Student: The target is thiamine diphosphokinase from Lactobacillaceae: MEANILVGGPKQFWPANFEQLATKHAQDFIWVGADQGAVALCELGISPNLAIGDFDSASSRDQFLVQVRAQKIIAARSEKDYTDTQLAVLMTEKYFPQVDKINIYGATGGRLDHLLANIFLVLGPEFEHLAAKVRLFDCQNSVSFYLPGEYQLLKEAQMTYLAFIPLTAVKDLSLFNTKYRLAKAKFNRPISLASNEFMEEKAHFAFSEGIVCVIQSRD

The starting design is a 69-residue minibinder: MPRKRMTRRERRENRRKSREAYKLAKKLNKKGKLDGEAKEFLELLKKKEVNQSNRQLDRAMKYFEKKLQ

In silico complex, binder last:
Amino acid sequence: MEANILVGGPKQFWPANFEQLATKHAQDFIWVGADQGAVALCELGISPNLAIGDFDSASSRDQFLVQVRAQKIIAARSEKDYTDTQLAVLMTEKYFPQVDKINIYGATGGRLDHLLANIFLVLGPEFEHLAAKVRLFDCQNSVSFYLPGEYQLLKEAQMTYLAFIPLTAVKDLSLFNTKYRLAKAKFNRPISLASNEFMEEKAHFAFSEGIVCVIQSRD
Amino acid sequence: MPRKRMTRRERRENRRKSREAYKLAKKLNKKGKLDGEAKEFLELLKKKEVNQSNRQLDRAMKYFEKKLQ
């Protein structure tokens, strides 16, 4: 079972198939919306399982949509120590602990400081255990996070580039069946190993310490 | 998530709350205080075609009561 979280980033950067996902496949997912993301889900005809935000200061129209469409409303003011994305992830875990994947949409585009906060989300002590569940998607990017181990990656349709991004110090990073290979490389600081590529439909990587972000992307 | 099913008692209460919500929304509409989203909801209430839970109807009624003040 998967949860889809929509936060308030610009709609033009949402995946091209997002509306189809939200209309034709809506009943296959748990839906969570933060602020403008909650309103957007309601406009698409979804009854979000969670709507999170400060809706008391929203327009009369937006308040009505959330009030009649959302199954549960969580006021953000009592959780001011978290970003909207962080709070949405925590509340998804709290109310839906059996979710295998947490897919985040609307987390890119616009302000770079918001983008960095969303990429660094899994570095927070309260969020590290969720690294394997959290993914971010937009119109050009698929972002996933890994704790130490051995993994197989499947090339996603229409993606051209593969990036391995140590977010921490990382040990024994090995990349197999990729354009640029590594054999037990060590990184003492974060680095973006961008513009790698799948050689086939599958690639393999492993590491023994740290947190690695993997991005598949296209132009 | 699977849809939560209502008991017989909850369905009876849902019909009562839908009628109450309809009365409040109709009163607001006569005063010219409904917007397009709330007007669409009024039409669904009138046709008895709402799918809202009892909790959602309670929130809708609180919203309408506030606007009637």
């Amino acid at each position: 079972m998967e949860a889809n979280i929509l936060v308030g980033g610009p709609k033009q950067f949402w995946p091209a198939n997002f509306e189809q996902l939200a209309t034709k496949h809506a009943q296959d997912f748990i839906w969570v919306g933060a602020d403008q993301g909650a309103v957007a889900l309601c406009e698409l005809g979804i009854s979000p399982n969670l709507a999170i935000g400060d809706f008391d200061s929203a327009s009369s129209r937006d308040q009505f949509l959330v009030q009649v469409r959302a199954q549960k409303i969580i006021a953000a003011r009592s959780e001011k120590d978290y970003t909207d994305t962080q709070l949405a992830v925590l509340m998804t875990e709290k109310y839906f602990p059996q979710v295998d994947k947490i897919n985040i949409y609307g987390a890119t585009g616009g302000r770079l400081d918001h983008l960095l906060a969303n990429i660094f989300l899994v570095l927070g002590p309260e969020f590290e255990h969720l690294a394997a569940k959290v993914r971010l998607f937009d119109c050009q990017n698929s972002v996933s996070f890994y704790l130490p181990g051995e993994y197989q990656l499947l090339k996603e349709a229409q993606m051209t580039y593969l990036a391995f991004i140590p977010l921490t110090a990382v040990k024994d990073l090995s990349l197999f069946n990729t354009k640029y290979r590594l054999a037990k490389a060590k990184f003492n600081r974060p680095i973006s190993l961008a513009s790698n590529e799948f050689m086939e439909e599958k690639a393999h990587f492993a590491f023994s310490e740290g947190i690695v972000c993997v991005i598949q992307s296209r132009d | 998530m699977p849809r939560k099913r209502m008991t017989r008692r909850e369905r009876r209460e849902n019909r009562r709350k839908s009628r109450e919500a309809y009365k409040l929304a109709k009163k607001l509409n006569k005063k010219g205080k409904l917007d397009g989203e709330a007007k669409e909801f009024l039409e669904l209430l009138k046709k008895k075609e709402v799918n809202q839970s009892n909790r959602q109807l309670d929130r809708a009624m609180k919203y309408f009561e506030k606007k009637l003040q």

Where do they meet?

Tutor: Mainly along the target helix from Ser60 to Arg69 and the residues just beyond it. Binder helices 2 and 3 cover the target's hydrophobic Phe64 and Val68, with hydrogen bonds and a salt bridge around them. All structures and binding effects here, however plausible, are computed rather than measured.

Student: Does the swap Arg59Lys make a better binder?

Tutor: No, it is predicted to be poorer. On helix 3, Arg59 hydrogen-bonds to the backbone of target Gln67 and Ala70 and lies against Ile73. Lysine yields no reliable pose, suggesting that positive charge alone is insufficient here.

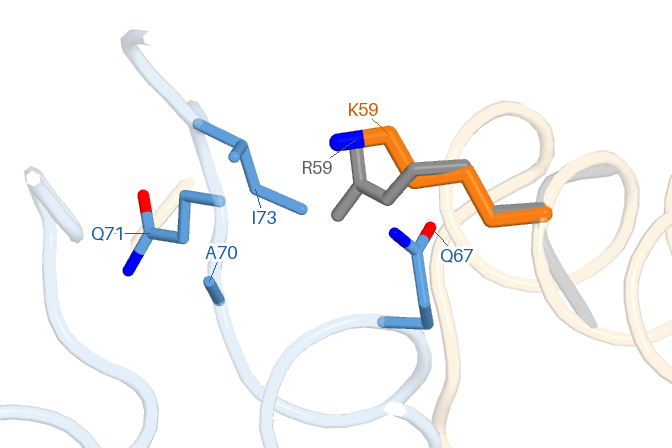
Arg59Lys overlaid on the earlier pose, with the old side chain gray, the new one orange, and target Gln67, Ala70 and Ile73 blue. Each close-up shows one of several predicted models, with close polar atoms joined by dashes; some don't hold up in repeat predictions, and the text doesn't count them.

Student: Would Ala38Glu leave binding unaffected?

Tutor: No, predicted binding rises, and this design becomes the incumbent. Both side chains touch target Phe64 from helix 2, while binder Lys67 loses its hydrogen bond to target Ser60. These contacts don't explain the gain.

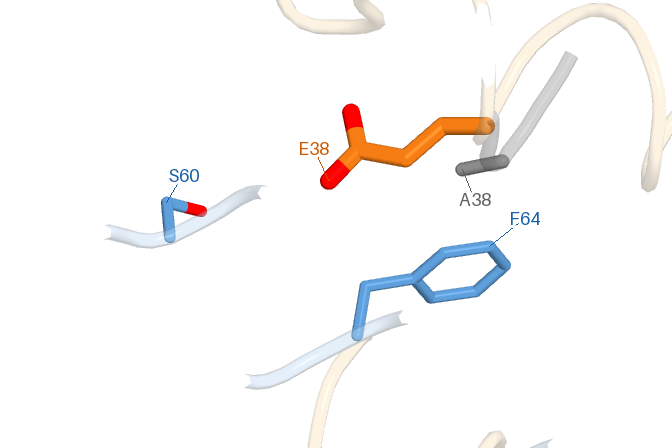
Ala38Glu beside target Ser60 and Phe64.

Student: Say we add Gln52Phe. Gain, loss or no real change?

Tutor: A large predicted loss. Gln52, in a binder loop, touches target Val68 and hydrogen-bonds to its backbone. A phenyl ring cannot make that bond, which may be why the binder's placement becomes uncertain.

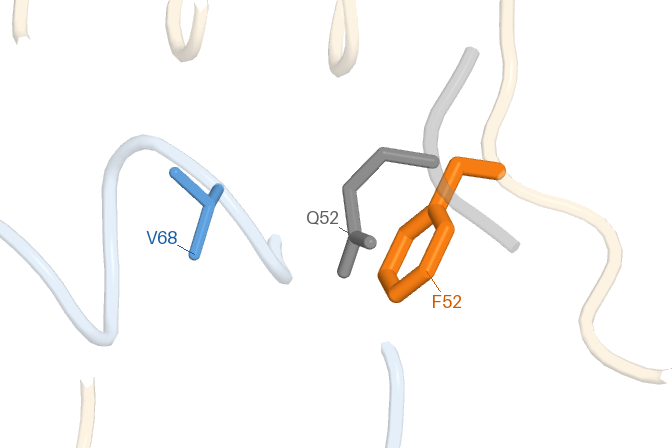
Gln52Phe beside target Val68.

Student: Is the Tyr63Ser design better than the incumbent?

Tutor: No, it is predicted to bind far worse, with no dependable pose. From helix 3, Tyr63 hydrogen-bonds to target Ser60 and rests against target Phe64. Serine keeps a hydroxyl but probably cannot replace the ring's packing.

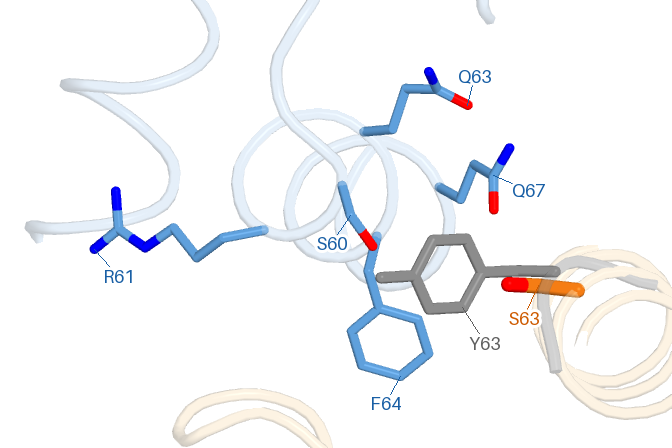
Tyr63Ser with target Ser60, Gln63 and Phe64.

Student: Is binding unchanged by Glu38Tyr together with Gln56Leu?

Tutor: No, modelled binding drops sharply, and the pose is unresolved. Glu38 normally touches target Phe64, while Gln56 on helix 3 hydrogen-bonds to the backbone of target Arg69 and Ala70. Leucine cannot form those bonds and tyrosine adds bulk, so either swap could be responsible.

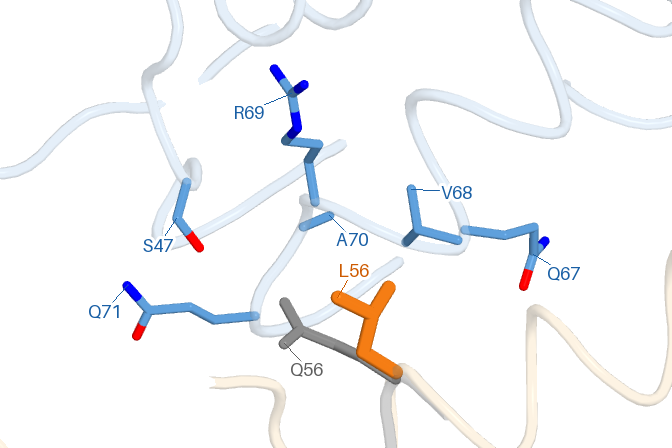
Gln56Leu overlaid on the earlier pose, near target Val68, Arg69 and Ala70.

Student: Suppose we combine Met1Ser and Phe41Ile. Gain, loss or neither?

Tutor: A large computed loss, without a trustworthy pose. The incumbent's Met1 touches target Met1, Ile30 and Phe96, and its Phe41 on helix 2 covers target Phe64 and Val68. Both swaps remove hydrophobic surface, but their effects can't be separated.

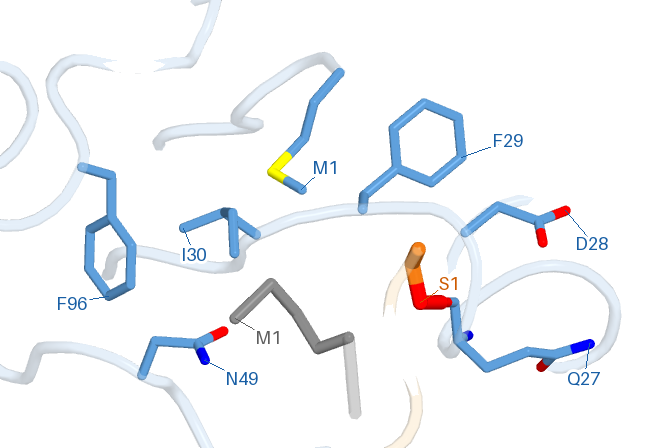
Binder Met1Ser near target Met1, Gln27, Ile30 and Phe96.

Student: Do Glu37Trp and Phe64Leu together improve the binder?

Tutor: No, it is expected to be much poorer, and its placement is unclear. Glu37 on helix 2 forms a salt bridge with target Arg61, and the binder's own Phe64 meets target Phe64. Losing the charge, the ring contact or both could account for it.

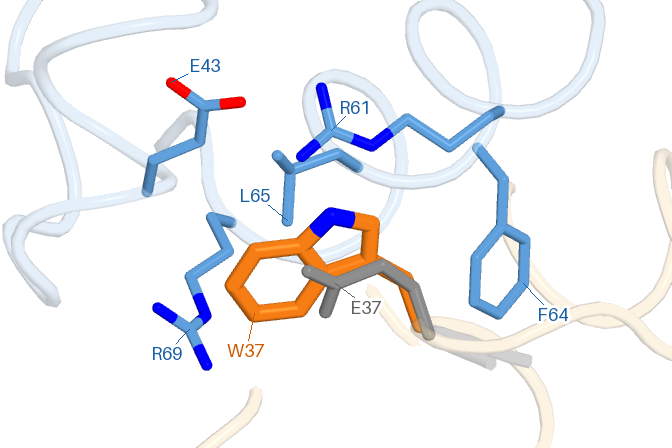
Glu37Trp with target Arg61, Phe64 and Leu65.

Student: Is it true that Arg59Tyr leaves binding unaffected?

Tutor: Yes, essentially, in the prediction, so the incumbent keeps Arg59. Tyrosine gives up arginine's hydrogen bonds and leans on target Phe64 and Gln67. The binder shifts, and its Arg55 takes over the backbone bonds to target Gln67 and Ala70, which may compensate.

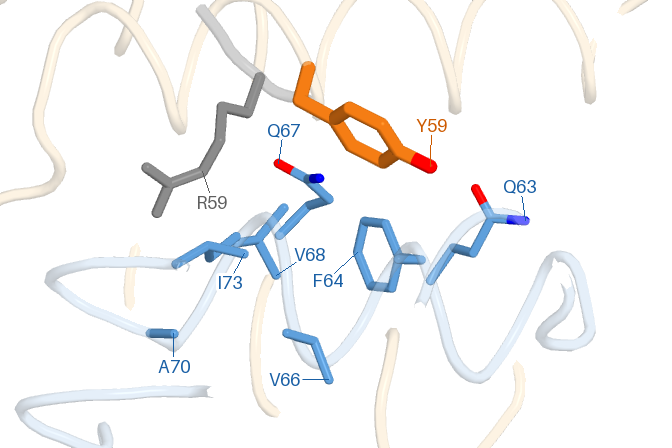
Arg59Tyr with target Phe64, Gln67 and Ala70.

Student: With Phe41Val, would we see a gain, a loss or no change?

Tutor: A large predicted loss, with no convincing pose. Phe41 spans target Phe64 and Val68. Valine is also hydrophobic, but probably too short to cover both.

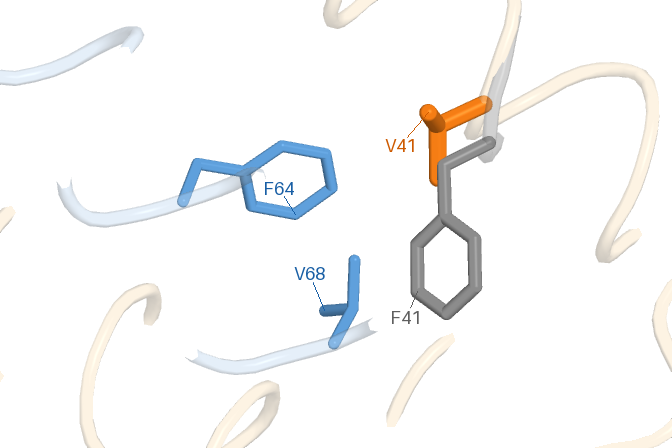
Phe41Val overlaid on the earlier pose, beside target Phe64 and Val68.

Student: Does Gln52Gly beat the incumbent?

Tutor: No, computed binding is far weaker, and the binder can't be placed reliably. Glycine removes the side chain that bonds to target Val68, and it may also loosen the loop.

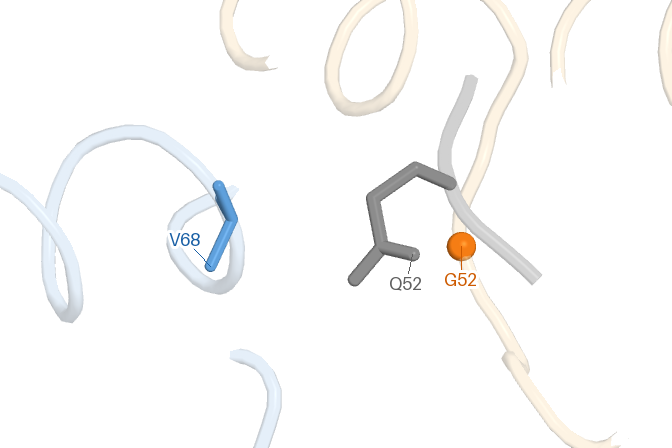
Gln52Gly beside target Val68.

Student: Would binding stay the same with Tyr63Phe?

Tutor: No, it is predicted to rise, and Phe63 joins Glu38 in the incumbent. The hydrogen bonds to target Ser60 disappear, while the ring sits against target Gln63 and Phe64. The ring seems to be what counts. Partly burying a hydroxyl can cost more in lost hydration than its new bonds repay.

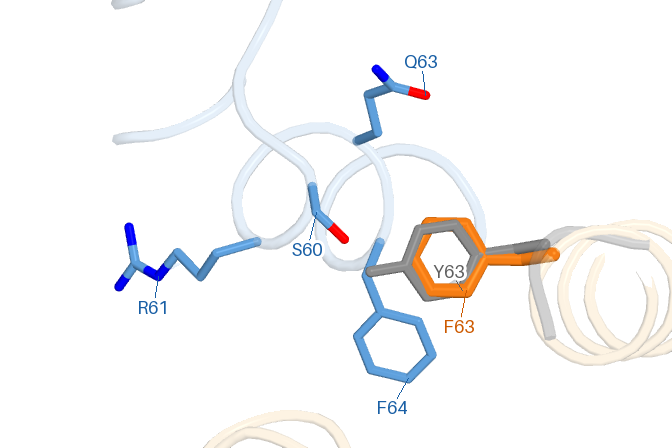
Tyr63Phe with target Ser60, Gln63 and Phe64.

Student: Say we now make Glu38Ala. Gain, loss or no real change?

Tutor: A predicted loss, so Glu38 stays. Either residue touches target Phe64, leaving the cause unclear, but the preference for glutamate holds with either ring at binder position 63.

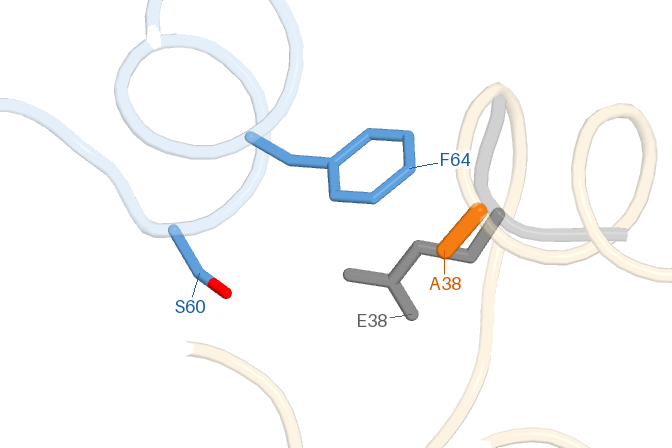
Glu38Ala beside target Ser60 and Phe64.

Student: Is a design with Arg55Glu and Ala60Val a better binder?

Tutor: Yes, in the prediction, and both helix 3 swaps enter the incumbent. Ala60 only grazes target Val68, whereas valine nestles against both Phe64 and Val68 of the target. Residue 55 just brushes target Gln71 either way, though glutamate may relieve repulsion from target Lys72, which lies near Arg55 in the starting design. Neither swap can be credited alone.

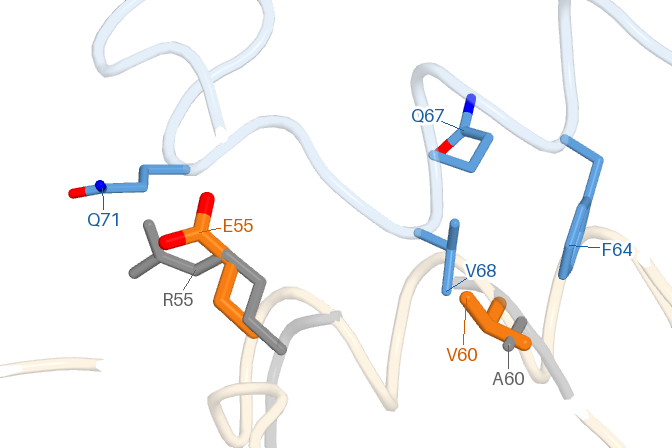
Ala60Val and Arg55Glu with target Phe64, Val68 and Gln71.

Student: Does Arg59Phe leave binding as it is?

Tutor: No, modelled binding falls steeply. The ring touches target Gln63 and Gln67, but arginine's hydrogen bonds vanish, the binder shifts, and its Val60 leaves target Val68. Unlike the Tyr59 design, this one has no Arg55 to take over the bonds, which may explain the difference.

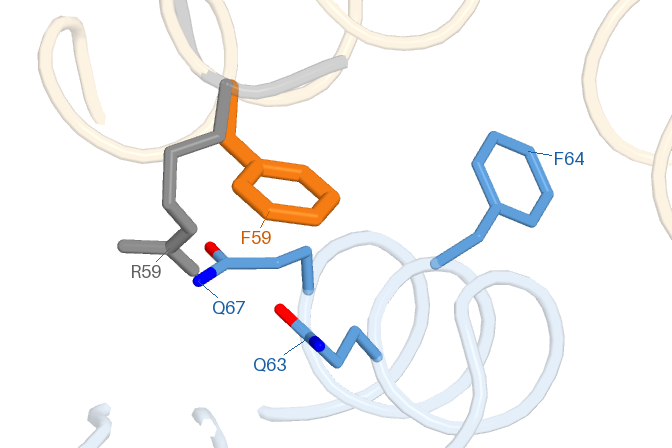
Arg59Phe, with the old binder overlaid on the new pose, near target Gln63, Phe64 and Gln67.

Student: What about Gln52Ile with Gln56Phe: gain, loss or neither?

Tutor: A large predicted loss, leaving the pose in doubt. Between them, these glutamines bond to the backbone of target Val68, Arg69 and Ala70. The end of a helix exposes carbonyls that suit hydrogen-bond donors, and neither replacement offers one. That is a plausible cause, though each swap's share is unknown.

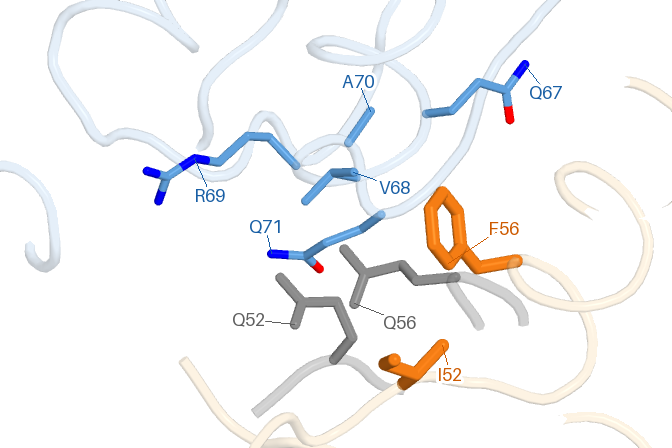
Gln52Ile and Gln56Phe with target Val68, Arg69 and Ala70.

Student: Is Phe63Asn an improvement on the incumbent?

Tutor: No, it is predicted to be far poorer. Phe63 lies across target Ser60, Gln63 and Phe64, while asparagine touches only target Gln67. A small polar side chain apparently leaves that surface uncovered.

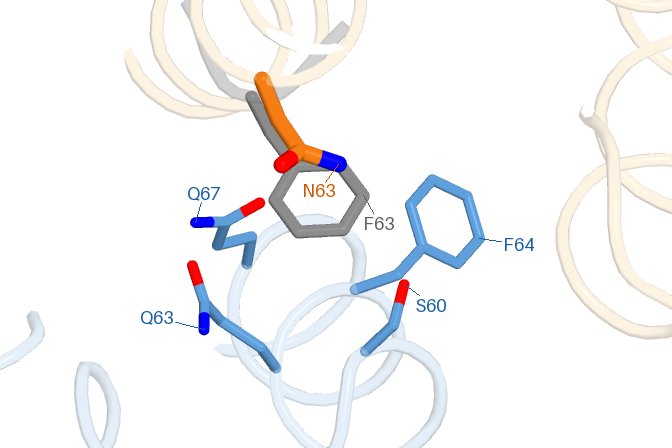
Phe63Asn with target Ser60, Gln63, Phe64 and Gln67.

Student: Would Phe63Gln leave binding unaffected?

Tutor: No, computed binding drops. Glutamine keeps the contact with target Phe64 but loses those with target Ser60 and Gln63. Its longer reach may be why it costs less than asparagine.

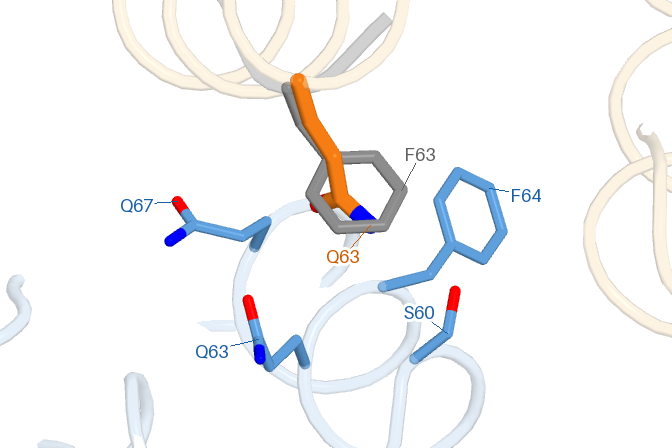
Phe63Gln with target Ser60, Gln63, Phe64 and Gln67.

Student: Which design is best overall?

Tutor: The one carrying Ala38Glu, Arg55Glu, Ala60Val and Tyr63Phe. Its interface is modelled with confidence, and it is predicted to bind far better than the start: MPRKRMTRRERRENRRKSREAYKLAKKLNKKGKLDGEEKEFLELLKKKEVNQSNEQLDRVMKFFEKKLQ

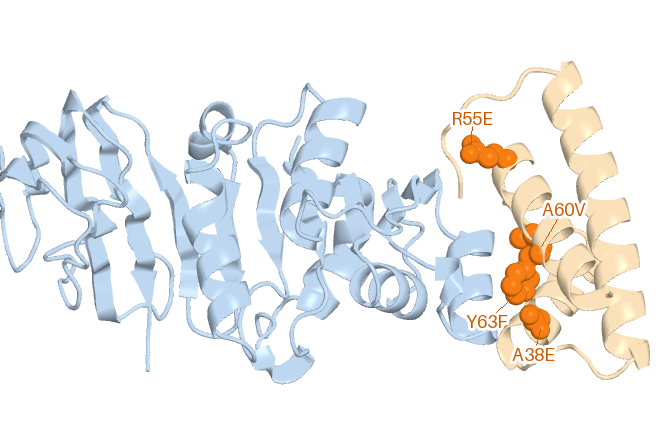
The final complex, with the target pale blue, the binder pale orange, and side chains that differ from the start as orange spheres.

Student: So what does this target want from a binder?

Tutor: The predictions favor hydrophobic cover over target Phe64 and Val68. The evidence is clearest for aromatic rings at binder positions 41 and 63, with phenylalanine preferred to tyrosine at 63. Binder Val60 and Phe64 complete the patch, though they are changed only in paired swaps.

Where the target helix ends, the predictions favor donors that reach its backbone, namely binder Gln52, Gln56 and Arg59. They also favor Glu38, for unclear reasons. Binder Glu37, which pairs with target Arg61, and Glu55 suit the nearby positive charges, but their support, like that for Gln56, comes from paired swaps.

They disfavor replacing the rings with smaller or polar side chains, or stripping the glutamines of their amides. At binder position 59, lysine and phenylalanine fare worse than arginine, and tyrosine only draws level in a design where another arginine supplies the backbone bonds.